Designing a helical binder for a ribonuclease P protein component

The site on this ribonuclease P protein component, from Candidatus Giovannonibacteria, mixes two kinds of chemistry. Hydrophobic side chains lie among lysines and arginines, so a binder has to cover nonpolar surface while accommodating positive charge. All structures and effects described here are predictions, and none rests on measurement.

Target sequence: MLPSKFRLKGAQKPLIFQRARTYASKLFLLRLGQLSPGEESKFAFVVGSKKVKKAVVRNKIKRRAREIIRKKLPFIKKGNFAIFIFTADCAKATFKDMEGEICAALEKAKLV

Starting binder, a 71-residue minibinder: QSVDELIDEILAFFKAYGGDDKETKELEKELQEIKANAKGKEGERKAIRKLRKILMKLTMGILLENENDDQ

This is the structural model for those sequences.
Amino acid sequence: MLPSKFRLKGAQKPLIFQRARTYASKLFLLRLGQLSPGEESKFAFVVGSKKVKKAVVRNKIKRRAREIIRKKLPFIKKGNFAIFIFTADCAKATFKDMEGEICAALEKAKLV
Amino acid sequence: QSVDELIDEILAFFKAYGGDDKETKELEKELQEIKANAKGKEGERKAIRKLRKILMKLTMGILLENENDDQ
Repeated sequence: MLPSKFRLKGAQKPLIFQRARTYASKLFLLRLGQLSPGEESKFAFVVGSKKVKKAVVRNKIKRRAREIIRKKLPFIKKGNFAIFIFTADCAKATFKDMEGEICAALEKAKLV
Repeated sequence: QSVDELIDEILAFFKAYGGDDKETKELEKELQEIKANAKGKEGERKAIRKLRKILMKLTMGILLENENDDQ
């Protein structure tokens, strides 16, 4: 379970989203931007209902992503936000596939 | 960041969340009109600001909608 202090909310100050960068993966897009230095990094895990229509499947993807990030938290730099937008291919991906892609994206984005 | 790069980002983000081909084509037409109306250095700067605002609003909307789905 990912504690709420690490969860990104849509009620953030809008300006943080204007200069965010986007990284592509086989299983998701990652939108990365900055918060205040020293602030805890915050994460959102998004699955579009048009792409993955069954809620139980969307919730499974999000639960797995939260667990992967929770395990990596001690190694993740502070002061960032990250939005993962998962593709429909994630519904067929294994946990290890998701873990590999998320970890590779964190390294490429220099969050770890 | 260029006007073209911002347009590509907006479209990729929209498609990833759930935009179908028709909606994406309509959005692309709107974004290309912004590019086409950008004249000179000041026009390009205004276009970049407008495109960043669109991407910002799309991001906020997706996050709010996703928060409802998490409940």

The binder meets the target mainly through its first and third helices. Below, binder residues go by position, and names such as F17 always belong to the target. Each candidate is made from the current lead, initially the starting binder, and compared with it.

The first candidate swaps K to D at position 15, in the first helix, where the backbone hydrogen-bonds to K51. In the model, this neither helps nor hurts binding, and the lead stands. Aspartate keeps the same bond, which probably explains why reversing the charge matters so little.

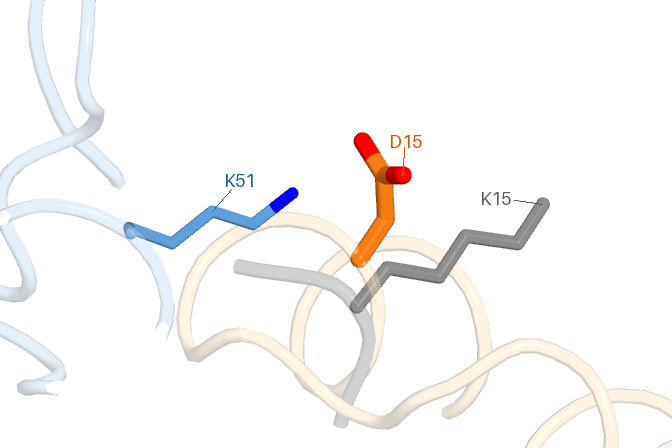
K to D at position 15 beside target K51, with the old side chain gray, the new one orange and target residues blue. Each close-up shows one of several predicted models, with close polar atoms joined by dashes; the discussion ignores those that don't recur across predictions.

Next comes M to P at position 60, in the third helix, where methionine rests against P14 and F17. Predicted binding drops, and the swap is discarded. Proline retains only F17, while positions 55 and 62 lose R31 and V46. Lacking a backbone NH, proline likely distorts the helix and displaces its neighbors.

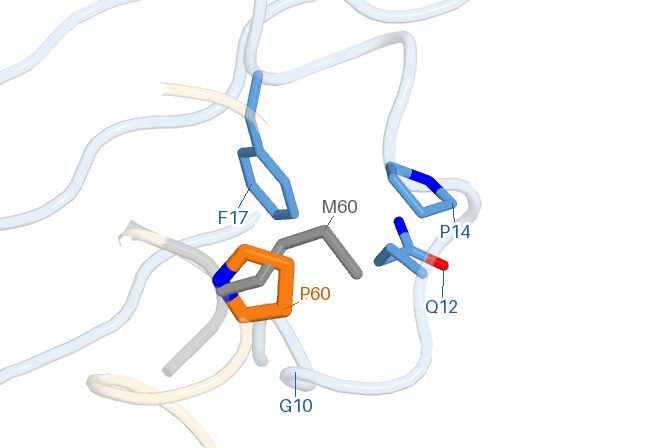
M to P at position 60, with target G10, Q12, P14 and F17.

The swap L to Y at position 63 replaces a third-helix leucine nestled among L8, G10, F17 and I83. Next to the current lead, this candidate is predicted to bind worse and is set aside. Tyrosine reaches more of the target and hydrogen-bonds to the backbone of K9 and G10, but gives up I83. The larger, more polar ring may fit this hollow poorly despite its extra contacts.

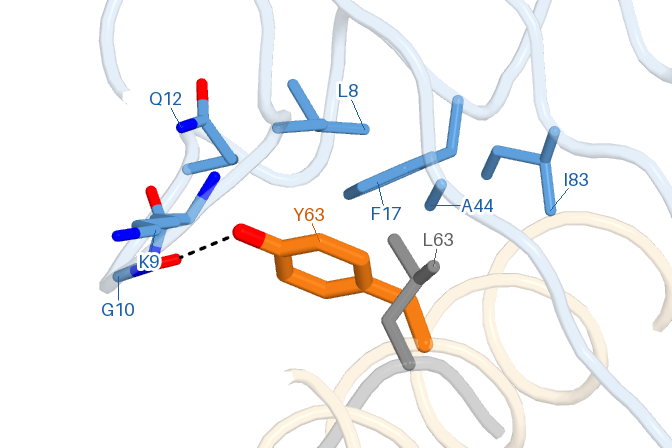
L to Y at position 63, with target L8, K9, G10, Q12, F17, A44 and I83.

One candidate combines Y to S at position 17, T to Y at position 59 and M to K at position 60. The original tyrosine lies against V46 and G48, the threonine touches F17 and hydrogen-bonds to R31, and the methionine covers P14 and F17. The candidate falls far short of the current lead in predicted binding and is dropped. The new tyrosine keeps the threonine's partners and adds I83, but serine and lysine only graze the target. Lost nonpolar coverage is a plausible cause, though no single swap can be blamed.

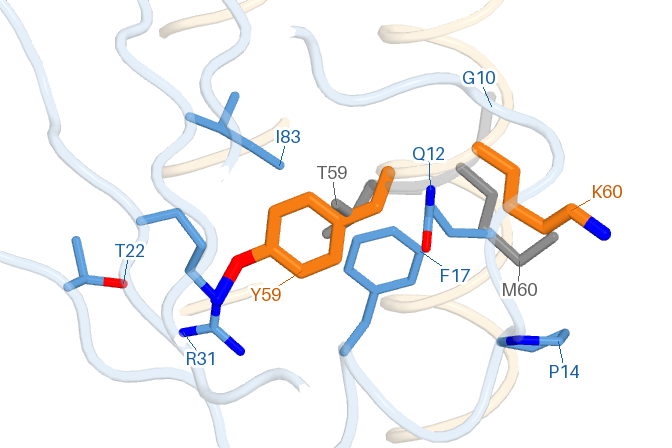
T to Y at position 59 and M to K at position 60, with target residues including P14, F17, R31 and I83.

Taken alone, T to D at position 59 puts an acid in place of the threonine touching F17 and R31. The modelled binding is far looser, so the lead is unchanged. No reliable bound arrangement emerges, leaving no contacts to interpret. One possibility is that stripping water from a carboxylate beside F17 costs too much.

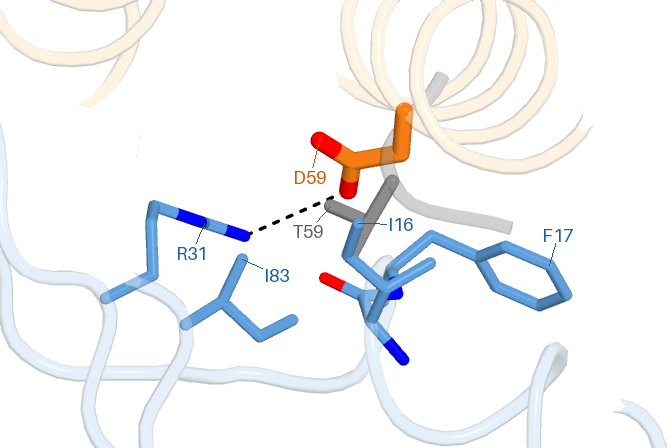
T to D at position 59, with target I16, F17, R31 and I83.

Another candidate joins K to E at position 15, L to A at position 63 and N to S at position 66. These alter the backbone partner of K51, the leucine beside F17 and I83, and an asparagine that touches V46 and hydrogen-bonds to K62 and the F45 backbone. Together they hurt predicted binding badly and are not kept. Glutamate adds a salt bridge to K51, but alanine reaches only F17 and serine loses the hydrogen bonds. The two shortened side chains probably cost more than the bridge returns.

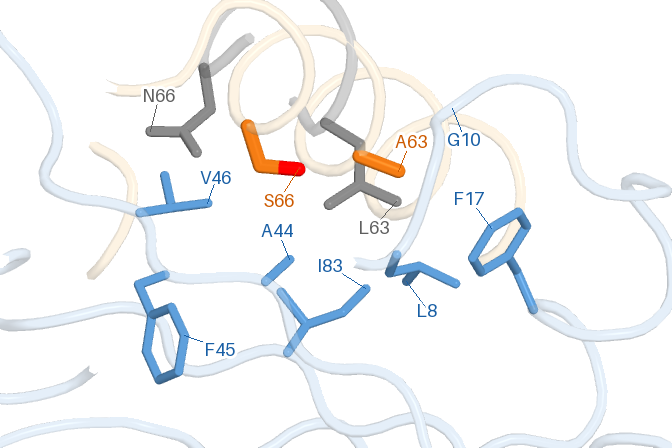
L to A at position 63 and N to S at position 66, with target residues including F17, F45, V46 and I83.

Back in the first helix, A to V at position 16 enlarges a residue that touches only L29. Predicted binding rises, and this candidate becomes the current lead. Valine holds L29 and extends to I85 and T87, while positions 17 and 62 also gain I85. The added methyl groups appear to fill spare room over the target's strands.

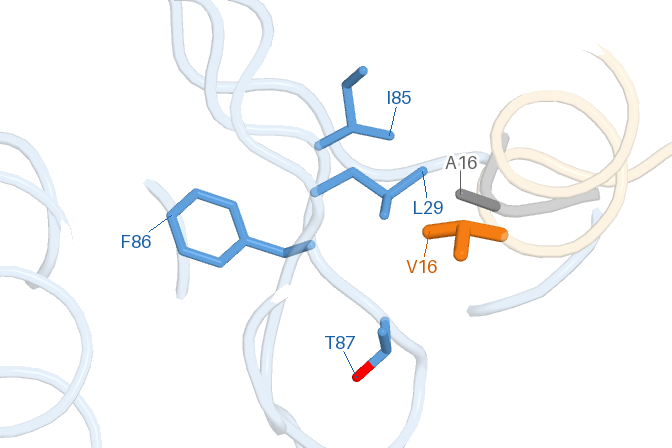
A to V at position 16, with target L29, I85, F86 and T87.

The next pair is E to M at position 9 and Y to A at position 17. The glutamate hydrogen-bonds to T22 and forms a salt bridge with R31, and the tyrosine covers V46, G48 and I85. Compared with the current lead, the pair is expected to bind worse and is rejected. Methionine merely brushes T22, alanine hardly reaches G48, and position 15 loses its bond to K51. Either the polar or the aromatic loss could be responsible.

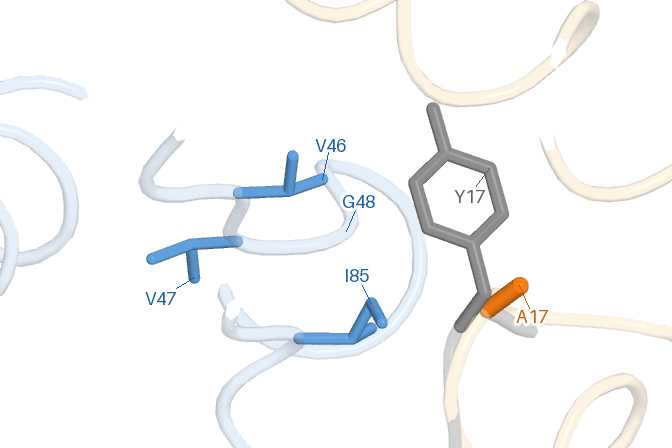
Y to A at position 17, with target V46, V47, G48 and I85.

The swap T to V at position 59 trades the threonine touching F17 and R31 for a similar shape without a hydroxyl. In the prediction it performs like the current lead, which stays. Valine makes only faint contact with I83, suggesting that the hydrogen bond to R31 is dispensable.

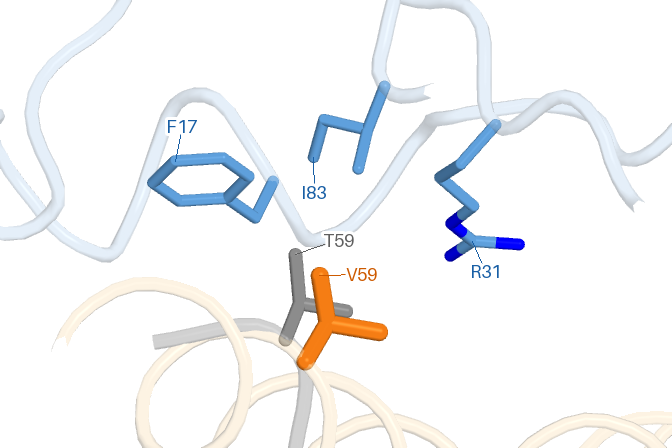
T to V at position 59, with target F17, R31 and I83.

With T to E at position 59, the same threonine gives way to a longer, acidic side chain. Binding is predicted to be far looser, and the lead holds. Glutamate forms a salt bridge with R31 but leaves F17, and positions 56 and 60 lose P14. As with aspartate, negative charge seems costly in this partly nonpolar spot, even with an arginine to pair with.

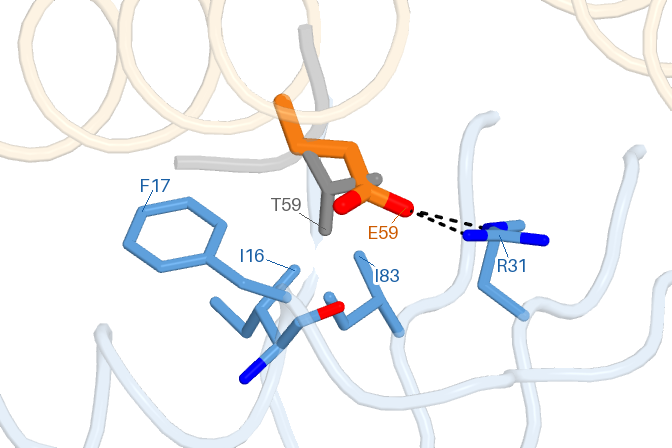
T to E at position 59, with target I16, F17, R31 and I83.

A further candidate pairs T to M at position 59 with M to V at position 60. Both old residues touch F17, the threonine also meeting R31 and the methionine P14. The pair helps predicted binding and becomes the current lead. The new methionine lies against R31, valine keeps F17, and position 13 gains T22 and L29. A flexible, uncharged chain may suit the arginine's hydrocarbon stem, but the credit cannot be divided between the swaps.

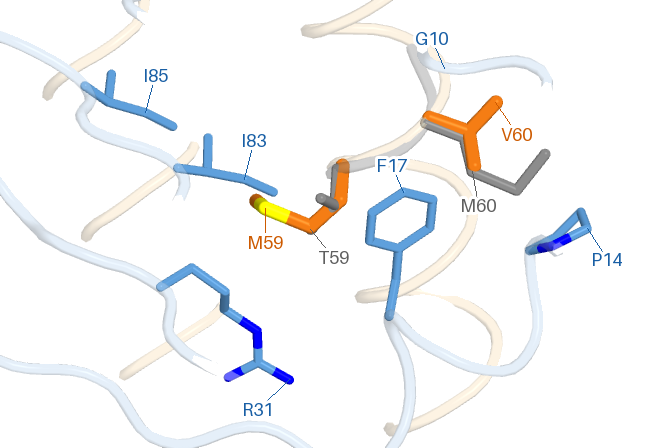
T to M at position 59 and M to V at position 60, with target residues including P14, F17 and R31.

The following candidate makes F to V at position 13, M to G at position 56 and K to F at position 57. The old phenylalanine spans T22, L29, R31 and I85, the methionine meets P14, F17 and Q18, and the lysine has no lasting contact. Predicted binding rises, and all three swaps enter the current lead. Valine keeps only I85 and glycine scarcely meets the target, but the new phenylalanine sits against P14, and position 52 gains Q18 and R19. Removing bulk may let the third helix settle differently, although the contacts do not fully explain the gain.

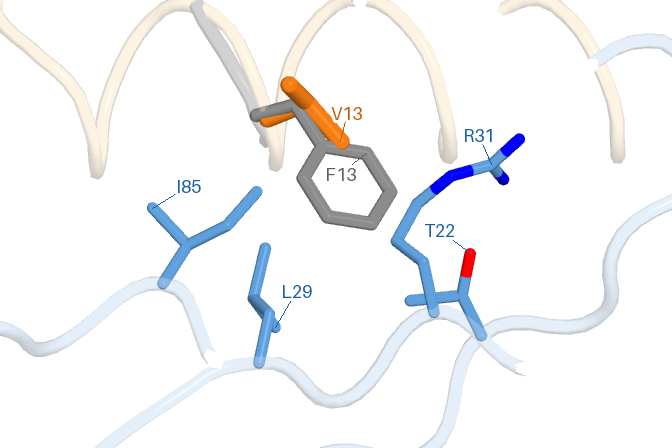
F to V at position 13, with target T22, L29, R31 and I85.

Three adjacent swaps follow: V to W at position 16, Y to N at position 17 and G to D at position 18. The valine touches L29, I85 and T87, the tyrosine covers V46 and G48, and the loop glycine skims K50 and K51. This candidate is predicted to bind worse than the current lead and goes no further. Tryptophan gains A24 and F28 but loses I85, asparagine makes only glancing contacts, and aspartate hydrogen-bonds to the backbone of S49, K50 and K51. Those additions apparently fail to offset the lost coverage of V46 and I85.

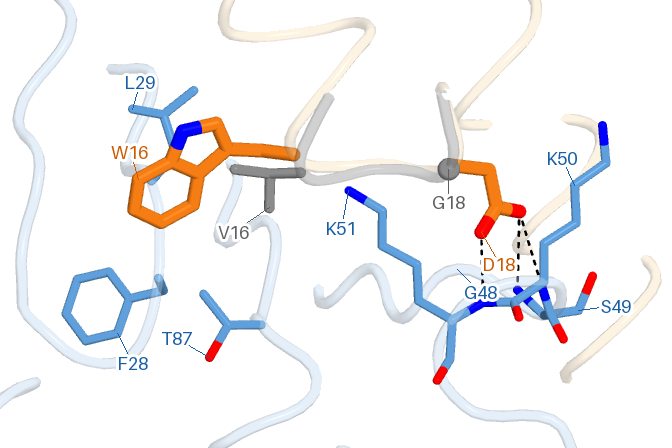
V to W at position 16 and G to D at position 18, with target residues including F28, L29, S49, K50, K51 and T87.

On its own, Y to Q at position 17 removes the ring lying over V46 and G48. It underperforms the current lead in the model and is not adopted. Glutamine makes little contact, and backbone hydrogen bonds from position 15 to K51 and from position 66 to V47 disappear. This single swap suggests that the ring steadies the surrounding interface, consistent with the losses in candidates carrying serine, alanine or asparagine here.

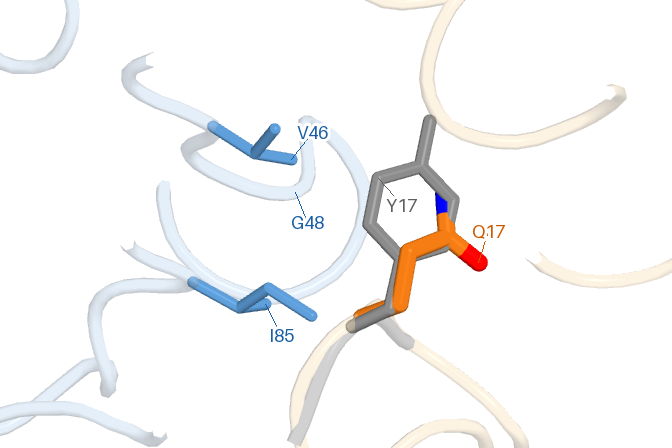
Y to Q at position 17, with target V46, G48 and I85.

The swap K to N at position 15 revisits the residue whose backbone bonds to K51. Computed binding is on par with the current lead, which remains. The bond survives, as it does with aspartate and glutamate, so it appears to need no particular side chain.

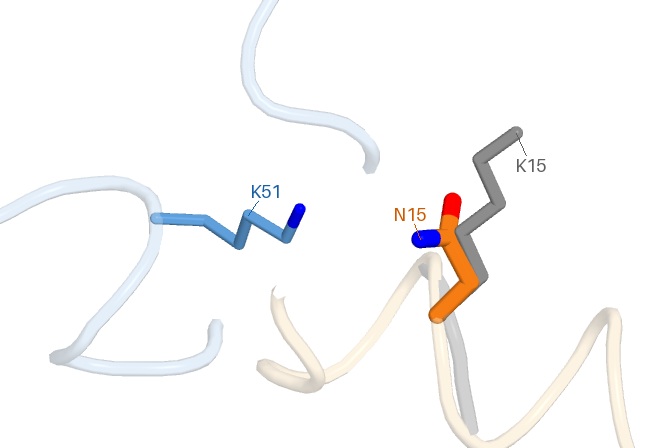
K to N at position 15, with target K51.

Another pair is G to Y at position 56 and M to Q at position 59. The glycine has only slight contact with P14, F17 and Q18, while the methionine by now reaches F17, R31, I83 and I85. The pair hurts predicted binding and is discarded. Tyrosine meets P14 and F17, but positions 57 and 60 lose P14, and glutamine offers only a hydrogen bond to R31. Crowding and lost hydrophobic contact may both contribute.

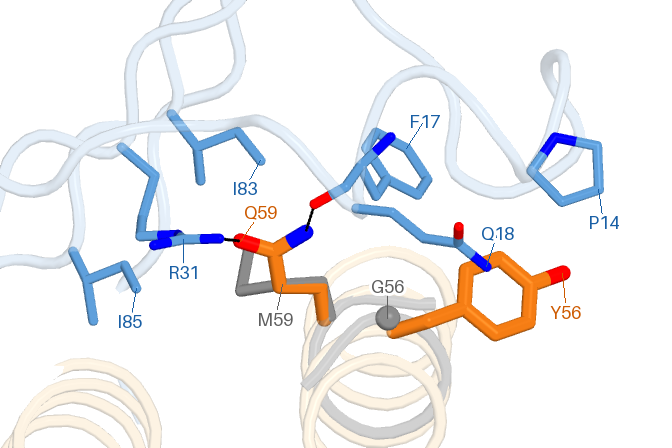
G to Y at position 56 and M to Q at position 59, with target P14, F17, Q18, R31, I83 and I85.

The best design overall has valines at positions 13, 16 and 60, glycine at 56, phenylalanine at 57 and methionine at 59. It is predicted to bind far better than the starting binder, with a confidently modelled interface.

Final binder: QSVDELIDEILAVFKVYGGDDKETKELEKELQEIKANAKGKEGERKAIRKLRKILGFLMVGILLENENDDQ

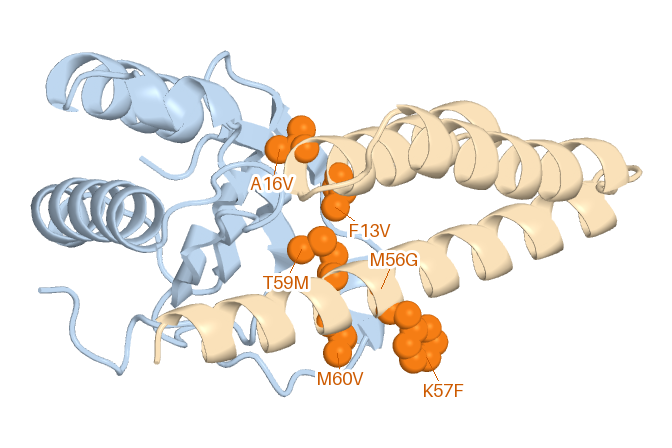
The final complex, with the target pale blue, the binder pale orange and side chains that differ from the start as orange spheres.

For this target, the predictions favor well-fitted hydrophobic side chains at the center: valine at position 16 against L29 and I85, tyrosine at 17 over V46 and G48, and leucine at 63 against F17 and I83. They also favor methionine at 59 with valine at 60, and small residues at 13 and 56 with phenylalanine at 57, though only as groups. Position 15 is tolerant. Worth keeping, although never tested singly, are glutamate at 9 for T22 and R31, asparagine at 66 for the F45 and V47 backbone, and acids at 23, 69 and 70 for K50, R58, K62 and R66. The predictions argue against acids at 59, proline at 60, tyrosine at 63, and trading the ring at 17 for a small or polar side chain.